User: The target is a bacterial KANL3/Tex30 alpha/beta hydrolase-like domain-containing protein: MIGELGSDGLVIGGKSMGGRMASLVADECEVAGLVCLGYPFHPPAKPEKTRTEHLAGLVTPTLVVQGDRDRFGTPEEVAGYELSGSIHVHWIPDGDHDLVPRKRSGRTAEQNWVEATEEILGFLNRIVG

The starting nanobody, numbered sequentially along its chain: QVQLQESGGGLVQPGGSLRLSCAASGSIYGIFLSGWYRQDPGKGRELVALIFGEDMIYYAGSVKGRFTISRDNAKNTVYLEMSSLKPEDTAVYYCNAAAILRGRRAGNFWGQGTQVTVSS

This is the structural model for those sequences.
Amino acid sequence: MIGELGSDGLVIGGKSMGGRMASLVADECEVAGLVCLGYPFHPPAKPEKTRTEHLAGLVTPTLVVQGDRDRFGTPEEVAGYELSGSIHVHWIPDGDHDLVPRKRSGRTAEQNWVEATEEILGFLNRIVG
Amino acid sequence: QVQLQESGGGLVQPGGSLRLSCAASGSIYGIFLSGWYRQDPGKGRELVALIFGEDMIYYAGSVKGRFTISRDNAKNTVYLEMSSLKPEDTAVYYCNAAAILRGRRAGNFWGQGTQVTVSS
Repeated sequence: MIGELGSDGLVIGGKSMGGRMASLVADECEVAGLVCLGYPFHPPAKPEKTRTEHLAGLVTPTLVVQGDRDRFGTPEEVAGYELSGSIHVHWIPDGDHDLVPRKRSGRTAEQNWVEATEEILGFLNRIVG
Repeated sequence: QVQLQESGGGLVQPGGSLRLSCAASGSIYGIFLSGWYRQDPGKGRELVALIFGEDMIYYAGSVKGRFTISRDNAKNTVYLEMSSLKPEDTAVYYCNAAAILRGRRAGNFWGQGTQVTVSS
């Protein structure tokens, strides 16, 4: 559970597998929103073993904050998935599964964390507002 | 308005331990994202640790294994347990939090900073 929105309902989510587990119950529980950090679209070594079937029909408003170097699902791979229109994926530049950039990228973990925070705050404000 | 009140800083010998606390107060429903940053004089600010919800935890490589971030949702408080402290951990430590405010708005807030000095 990420937090409550008073009378507007519950926002749930998690990192990696925790986010996937939350996504499996979000519609059933009628939560107000879902936030996933580093969604594990597939095991890193088995890109054909996707974990996306239920995401095609998900009606809960959902934000996925994903590093664009995340081995569990890259922008190119995710562009080919059938995802519900309720799902927005925000790509964090040069971020790995933990959103950590490489030093050579010129980005810092702080920059990536701030960007993720801004996206989550924006999402929460849209759900509340 | 939300205020973050940091405590627990101080002077400690190398190898020592400190526990930082960051208590959120104001018209809030809850805290979703919390982090600790630190800054040496004349240097850039460094992300130390962050926690999202229950299981989204990140540590900077320089502190992994020595620092533990945690939260108590009932008290709207975030902690940083610091052990095996080294002189290079000397800095002003700032907490940061994203919170849902009464009046149905989300905000991003910073504490005033607390000094940690690890001195030989």

Expert: All structures and binding effects here come from computation, not measurement.

User: Evaluate Y58→N: better binder, worse binder, or equivalent? This CDR2 tyrosine rests on target V100 and A109.

Expert: Equivalent, as predicted. Asparagine only grazes target D98, so the ring seems dispensable in this pose. The starting design remains the template for further edits.

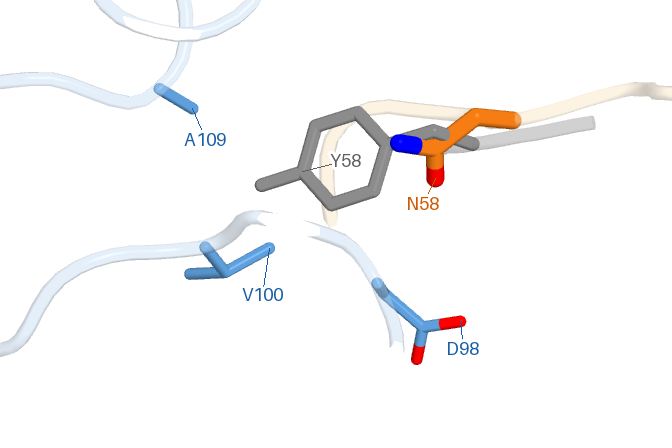
Y58→N near target D98, V100 and A109, with the old side chain gray, the new one orange and target residues blue. The close-ups each come from a single predicted structure, whose polar contacts are dashed; a bond that most other predictions lack is treated as absent in the text.

User: What's your verdict on G53→N: a help, a hindrance, or neither? This CDR2 glycine just brushes target M1.

Expert: A predicted help, and it enters the template. Asparagine lightly touches target G3, L5 and G13. The nanobody shifts, bringing its Y29 onto target L10 and its I100 onto target V128, which may matter more than those faint contacts.

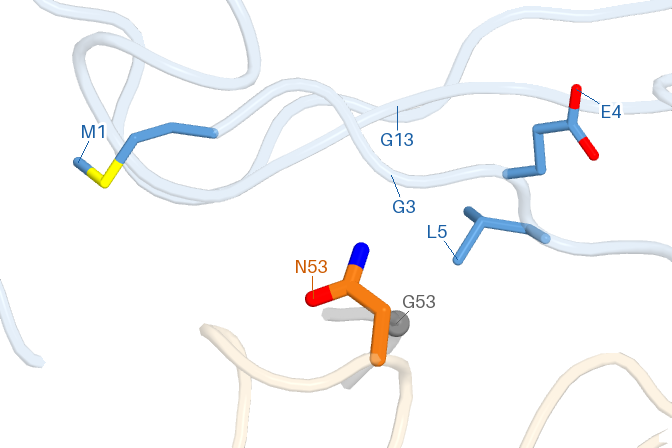
G53→N with target M1, G3, L5 and G13.

User: Categorise L50→F + R104→F: affinity-enhancing, affinity-reducing, or affinity-neutral. L50 in CDR2 skims target W113 and T117; R104 in CDR3 skims target L10, V128 and G129.

Expert: Strongly affinity-reducing in the prediction, with no reliable pose. The rings may be too bulky, but neither can be blamed alone.

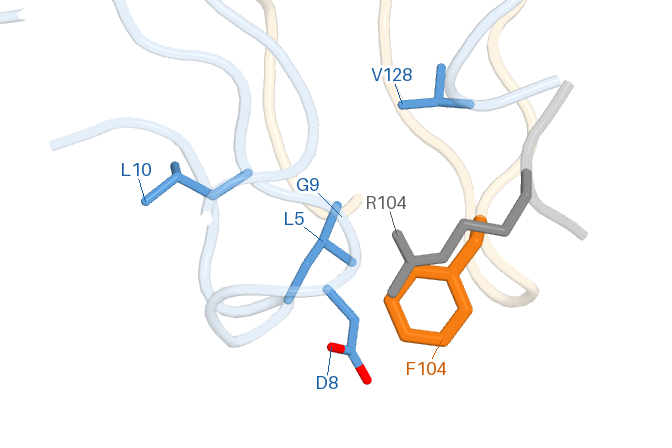
R104→F with target D8, L10 and V128.

User: What's Y29→L + Y58→D likely to do to binding? Y29 in CDR1 lies against target D8 and L10, with a backbone hydrogen bond to S7. Y58 now leans on target W113.

Expert: Likely diminish it greatly. The placement becomes uncertain, and this step cannot separate the two lost rings.

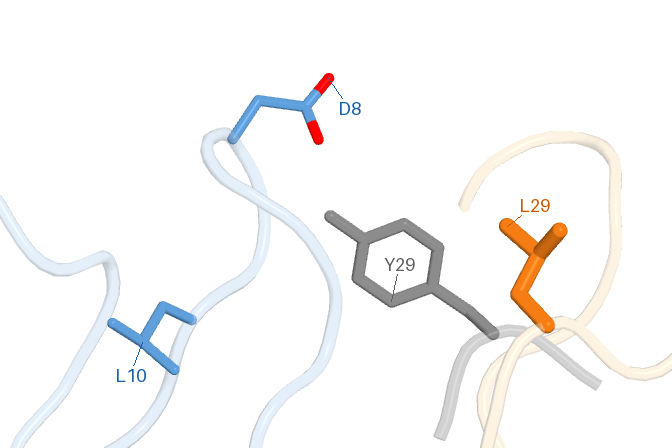
Y29→L with target D8 and L10.

User: Should I prioritize Y58→D alone, replacing that ring against target W113?

Expert: No, deprioritize it; predicted binding falls sharply, with no dependable pose. This edit could therefore account for the previous loss. Since neutral asparagine is tolerated in the starting design, the negative charge is a plausible culprit.

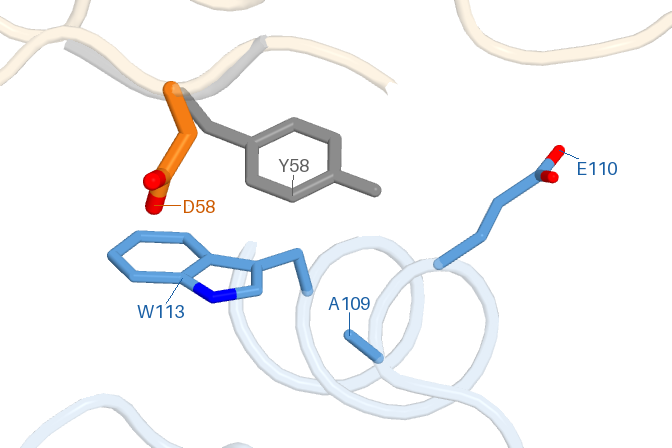
Y58→D laid onto the earlier design's pose, with target A109, E110 and W113.

User: Evaluate Y29→Q + N53→V: better, worse, or equivalent? Y29 contacts target S7, D8 and L10, while N53 grazes target G3, L5 and G13.

Expert: A much worse predicted binder, with no settled pose. Losing the ring or adding a branched side chain at 53 could each be responsible.

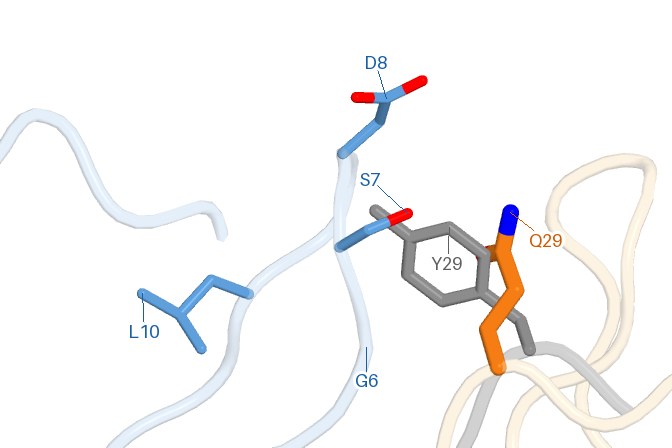
Y29→Q with target S7, D8 and L10.

User: Is I100→W + R104→M a help, a hindrance, or neither? In CDR3, I100 sits on target L10 and V128, which R104 also brushes.

Expert: A large predicted hindrance, leaving the binding mode unclear. Tryptophan may overfill the space isoleucine occupies, though methionine could contribute.

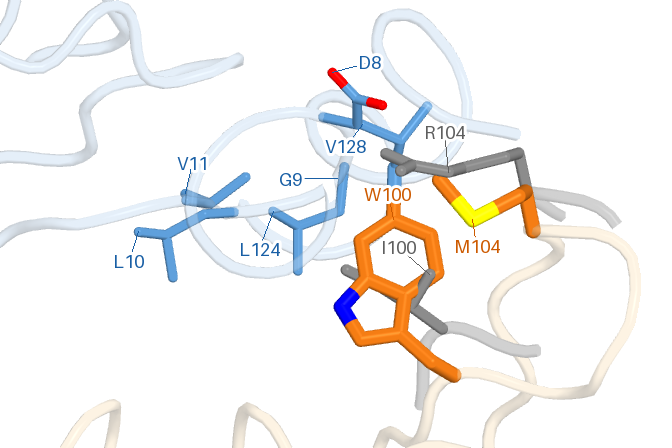
I100→W + R104→M with target L10, L124 and V128.

User: Categorise F32→Y + R104→F by its effect on affinity. F32 in CDR1 nestles against target L5, V11 and L124; R104 lightly meets target L10, V128 and G129.

Expert: Affinity-reducing, by prediction. Tyrosine hydrogen-bonds to the backbone of target G9 and touches L10, V11 and L124, while F104 lies against target D8. A hydroxyl may suit this greasy patch poorly, or replacing arginine with a ring beside an aspartate may be the cost.

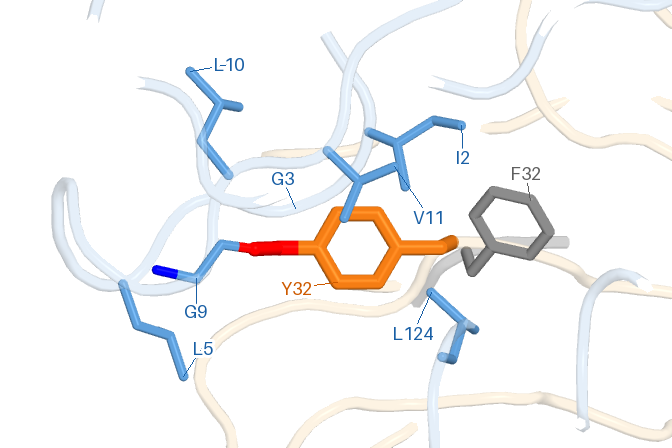
F32→Y with target L5, G9, L10, V11 and L124.

User: What's N108→I likely to do? This CDR3 asparagine rests on target L121.

Expert: Likely diminish binding severely, with no trustworthy pose. The contacts don't explain it, since isoleucine would seem a natural neighbour for leucine. The template still carries only G53→N.

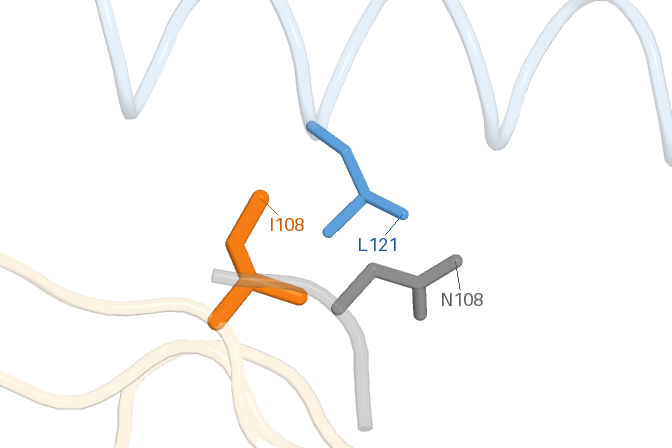
N108→I with target L121.

User: Should I prioritize M56→S? This CDR2 methionine lies across target G14, K15 and L37.

Expert: Yes, prioritize it; predicted binding rises greatly, and it joins the template. Serine keeps only the K15 contact, but the nanobody resettles. Its framework Y37 meets target E110, R45 forms a salt bridge with that glutamate, and L47 reaches target W113. The shorter side chain probably permits this fit, despite some contacts lost elsewhere.

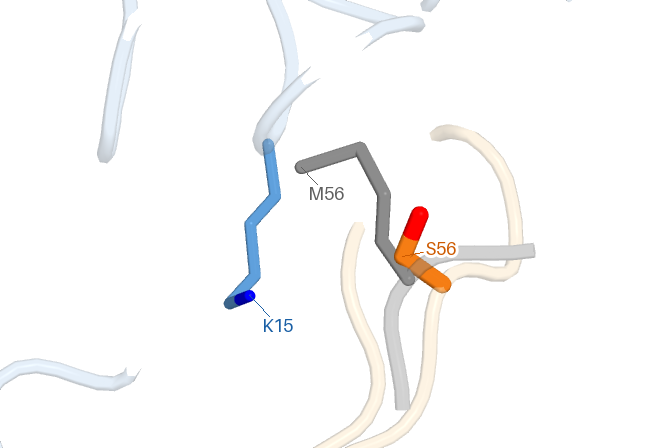
M56→S with target K15, the old binder laid onto the new pose.

User: Evaluate Y58→V + R104→N: better, worse, or equivalent? Y58 now contacts target D98 and V100, and R104 contacts target V128.

Expert: Equivalent in the prediction, so the template stands. Valine touches target K15 and D98. Asparagine keeps V128 and hydrogen-bonds to target D8 and the G6 backbone. The pose shifts, taking nanobody L47 and F52 off target W113, so gains and losses may cancel.

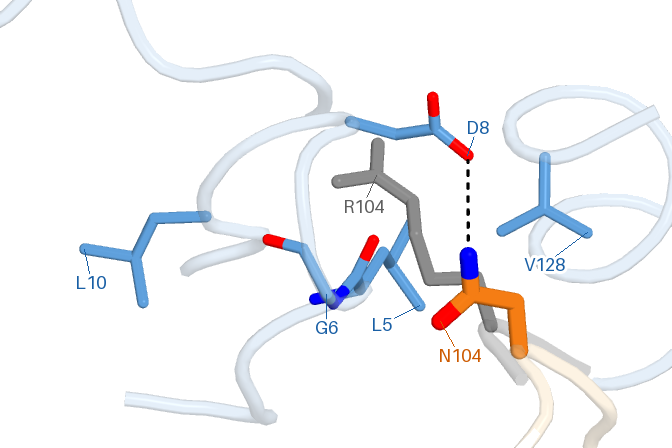
R104→N with target G6, D8 and V128.

User: And Y58→D on this template, where the ring meets target D98 and V100: help, hindrance, or neither?

Expert: A large predicted hindrance. Aspartate forms a salt bridge with target K15 but sits close to target D98. Repulsion between the acids may outweigh that bridge, and the shifted pose loses the nanobody's Y37 and R45 contacts with target E110.

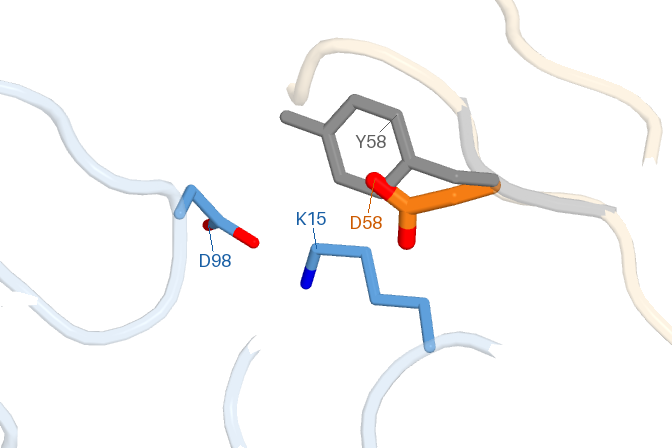
Y58→D with target K15 and D98, the old binder laid onto the new pose.

User: Categorise Y58→R, which puts the opposite charge in place of the ring on target D98 and V100.

Expert: Strongly affinity-reducing, as computed, and no clear pose emerges. With target K15 and D98 both nearby, either charge may meet a repelling neighbour. That would fit the tolerance of neutral asparagine and valine.

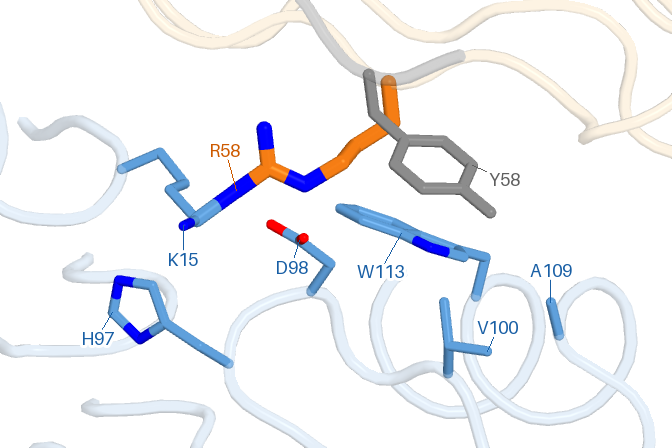
Y58→R with target K15, D98 and V100.

User: What's N53→R likely to do to binding? The asparagine currently rests against target G3.

Expert: Likely diminish it greatly, with no convincing placement. A long, charged side chain may not fit where the modest, neutral asparagine does.

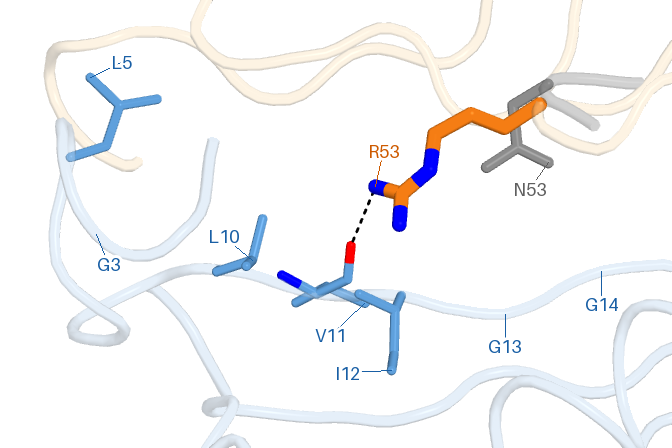
N53→R with target G3, L5, V11 and G13.

User: Should I prioritize E54→T + A98→I? E54 in CDR2 touches target G14 and G18 and hydrogen-bonds to the K15 backbone. A98 in CDR3 hardly reaches target T117 and L121.

Expert: Yes, prioritize it; predicted binding rises greatly, and both edits enter the template. Threonine lies against target I12 and hydrogen-bonds to the G13 backbone, while isoleucine sits on target T117. The pose shifts, bringing nanobody F32 onto target V11, I12 and G13 but giving up the E110 salt bridge. Closer packing along the strand and helix may explain the gain, though neither edit is tested alone.

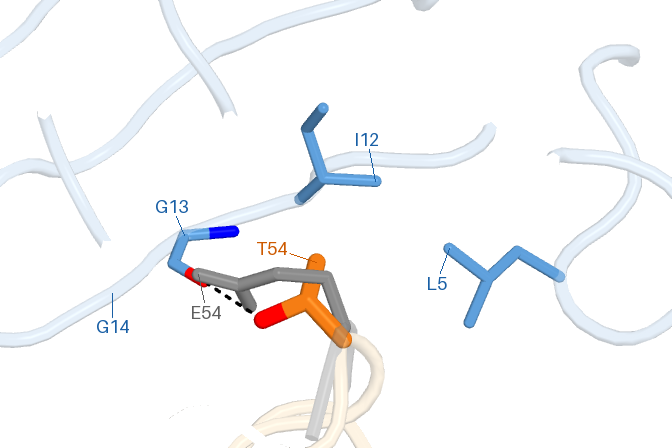
E54→T with target I12, G13 and G14, the old binder laid onto the new pose.

User: Which design is best overall?

Expert: The one carrying G53→N + E54→T + M56→S + A98→I. It is predicted to bind far better than the start, with a confidently modelled interface: QVQLQESGGGLVQPGGSLRLSCAASGSIYGIFLSGWYRQDPGKGRELVALIFNTDSIYYAGSVKGRFTISRDNAKNTVYLEMSSLKPEDTAVYYCNAIAILRGRRAGNFWGQGTQVTVSS

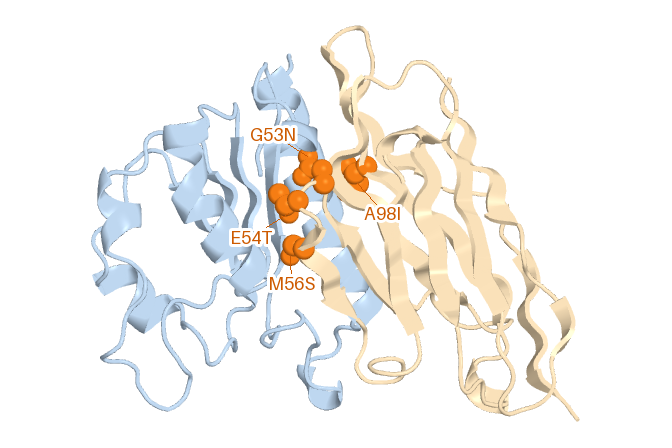
The final complex, with the target pale blue, the binder pale orange and side chains that differ from the start as orange spheres.

User: What does this target want from a binder?

Expert: The predictions favor hydrophobic cover for its V11–K15 strand and neighbouring helix. Nanobody F32 spans target V11–G13, V35, I120 and L124, and F52 covers target G13–K15 and L37. Along the helix, the binder's aliphatic side chains fit: L47 and L50 on target W113, I98 on T117, and I100 on L124 and V128.

They also favor compact, neutral, polar residues in CDR2. N53, T54 and S56 hydrogen-bond to the backbone of target V11, G13 and K15, respectively, and Y29 in CDR1 does the same at target D8.

Binder position 58 appears to accept several neutral side chains. Avoid aspartate or arginine there, arginine at 53, methionine at 56 and isoleucine at 108. Larger aromatics at 32, 50, 100 and 104, and replacements for Y29, also look unpromising, though that evidence comes only from paired edits.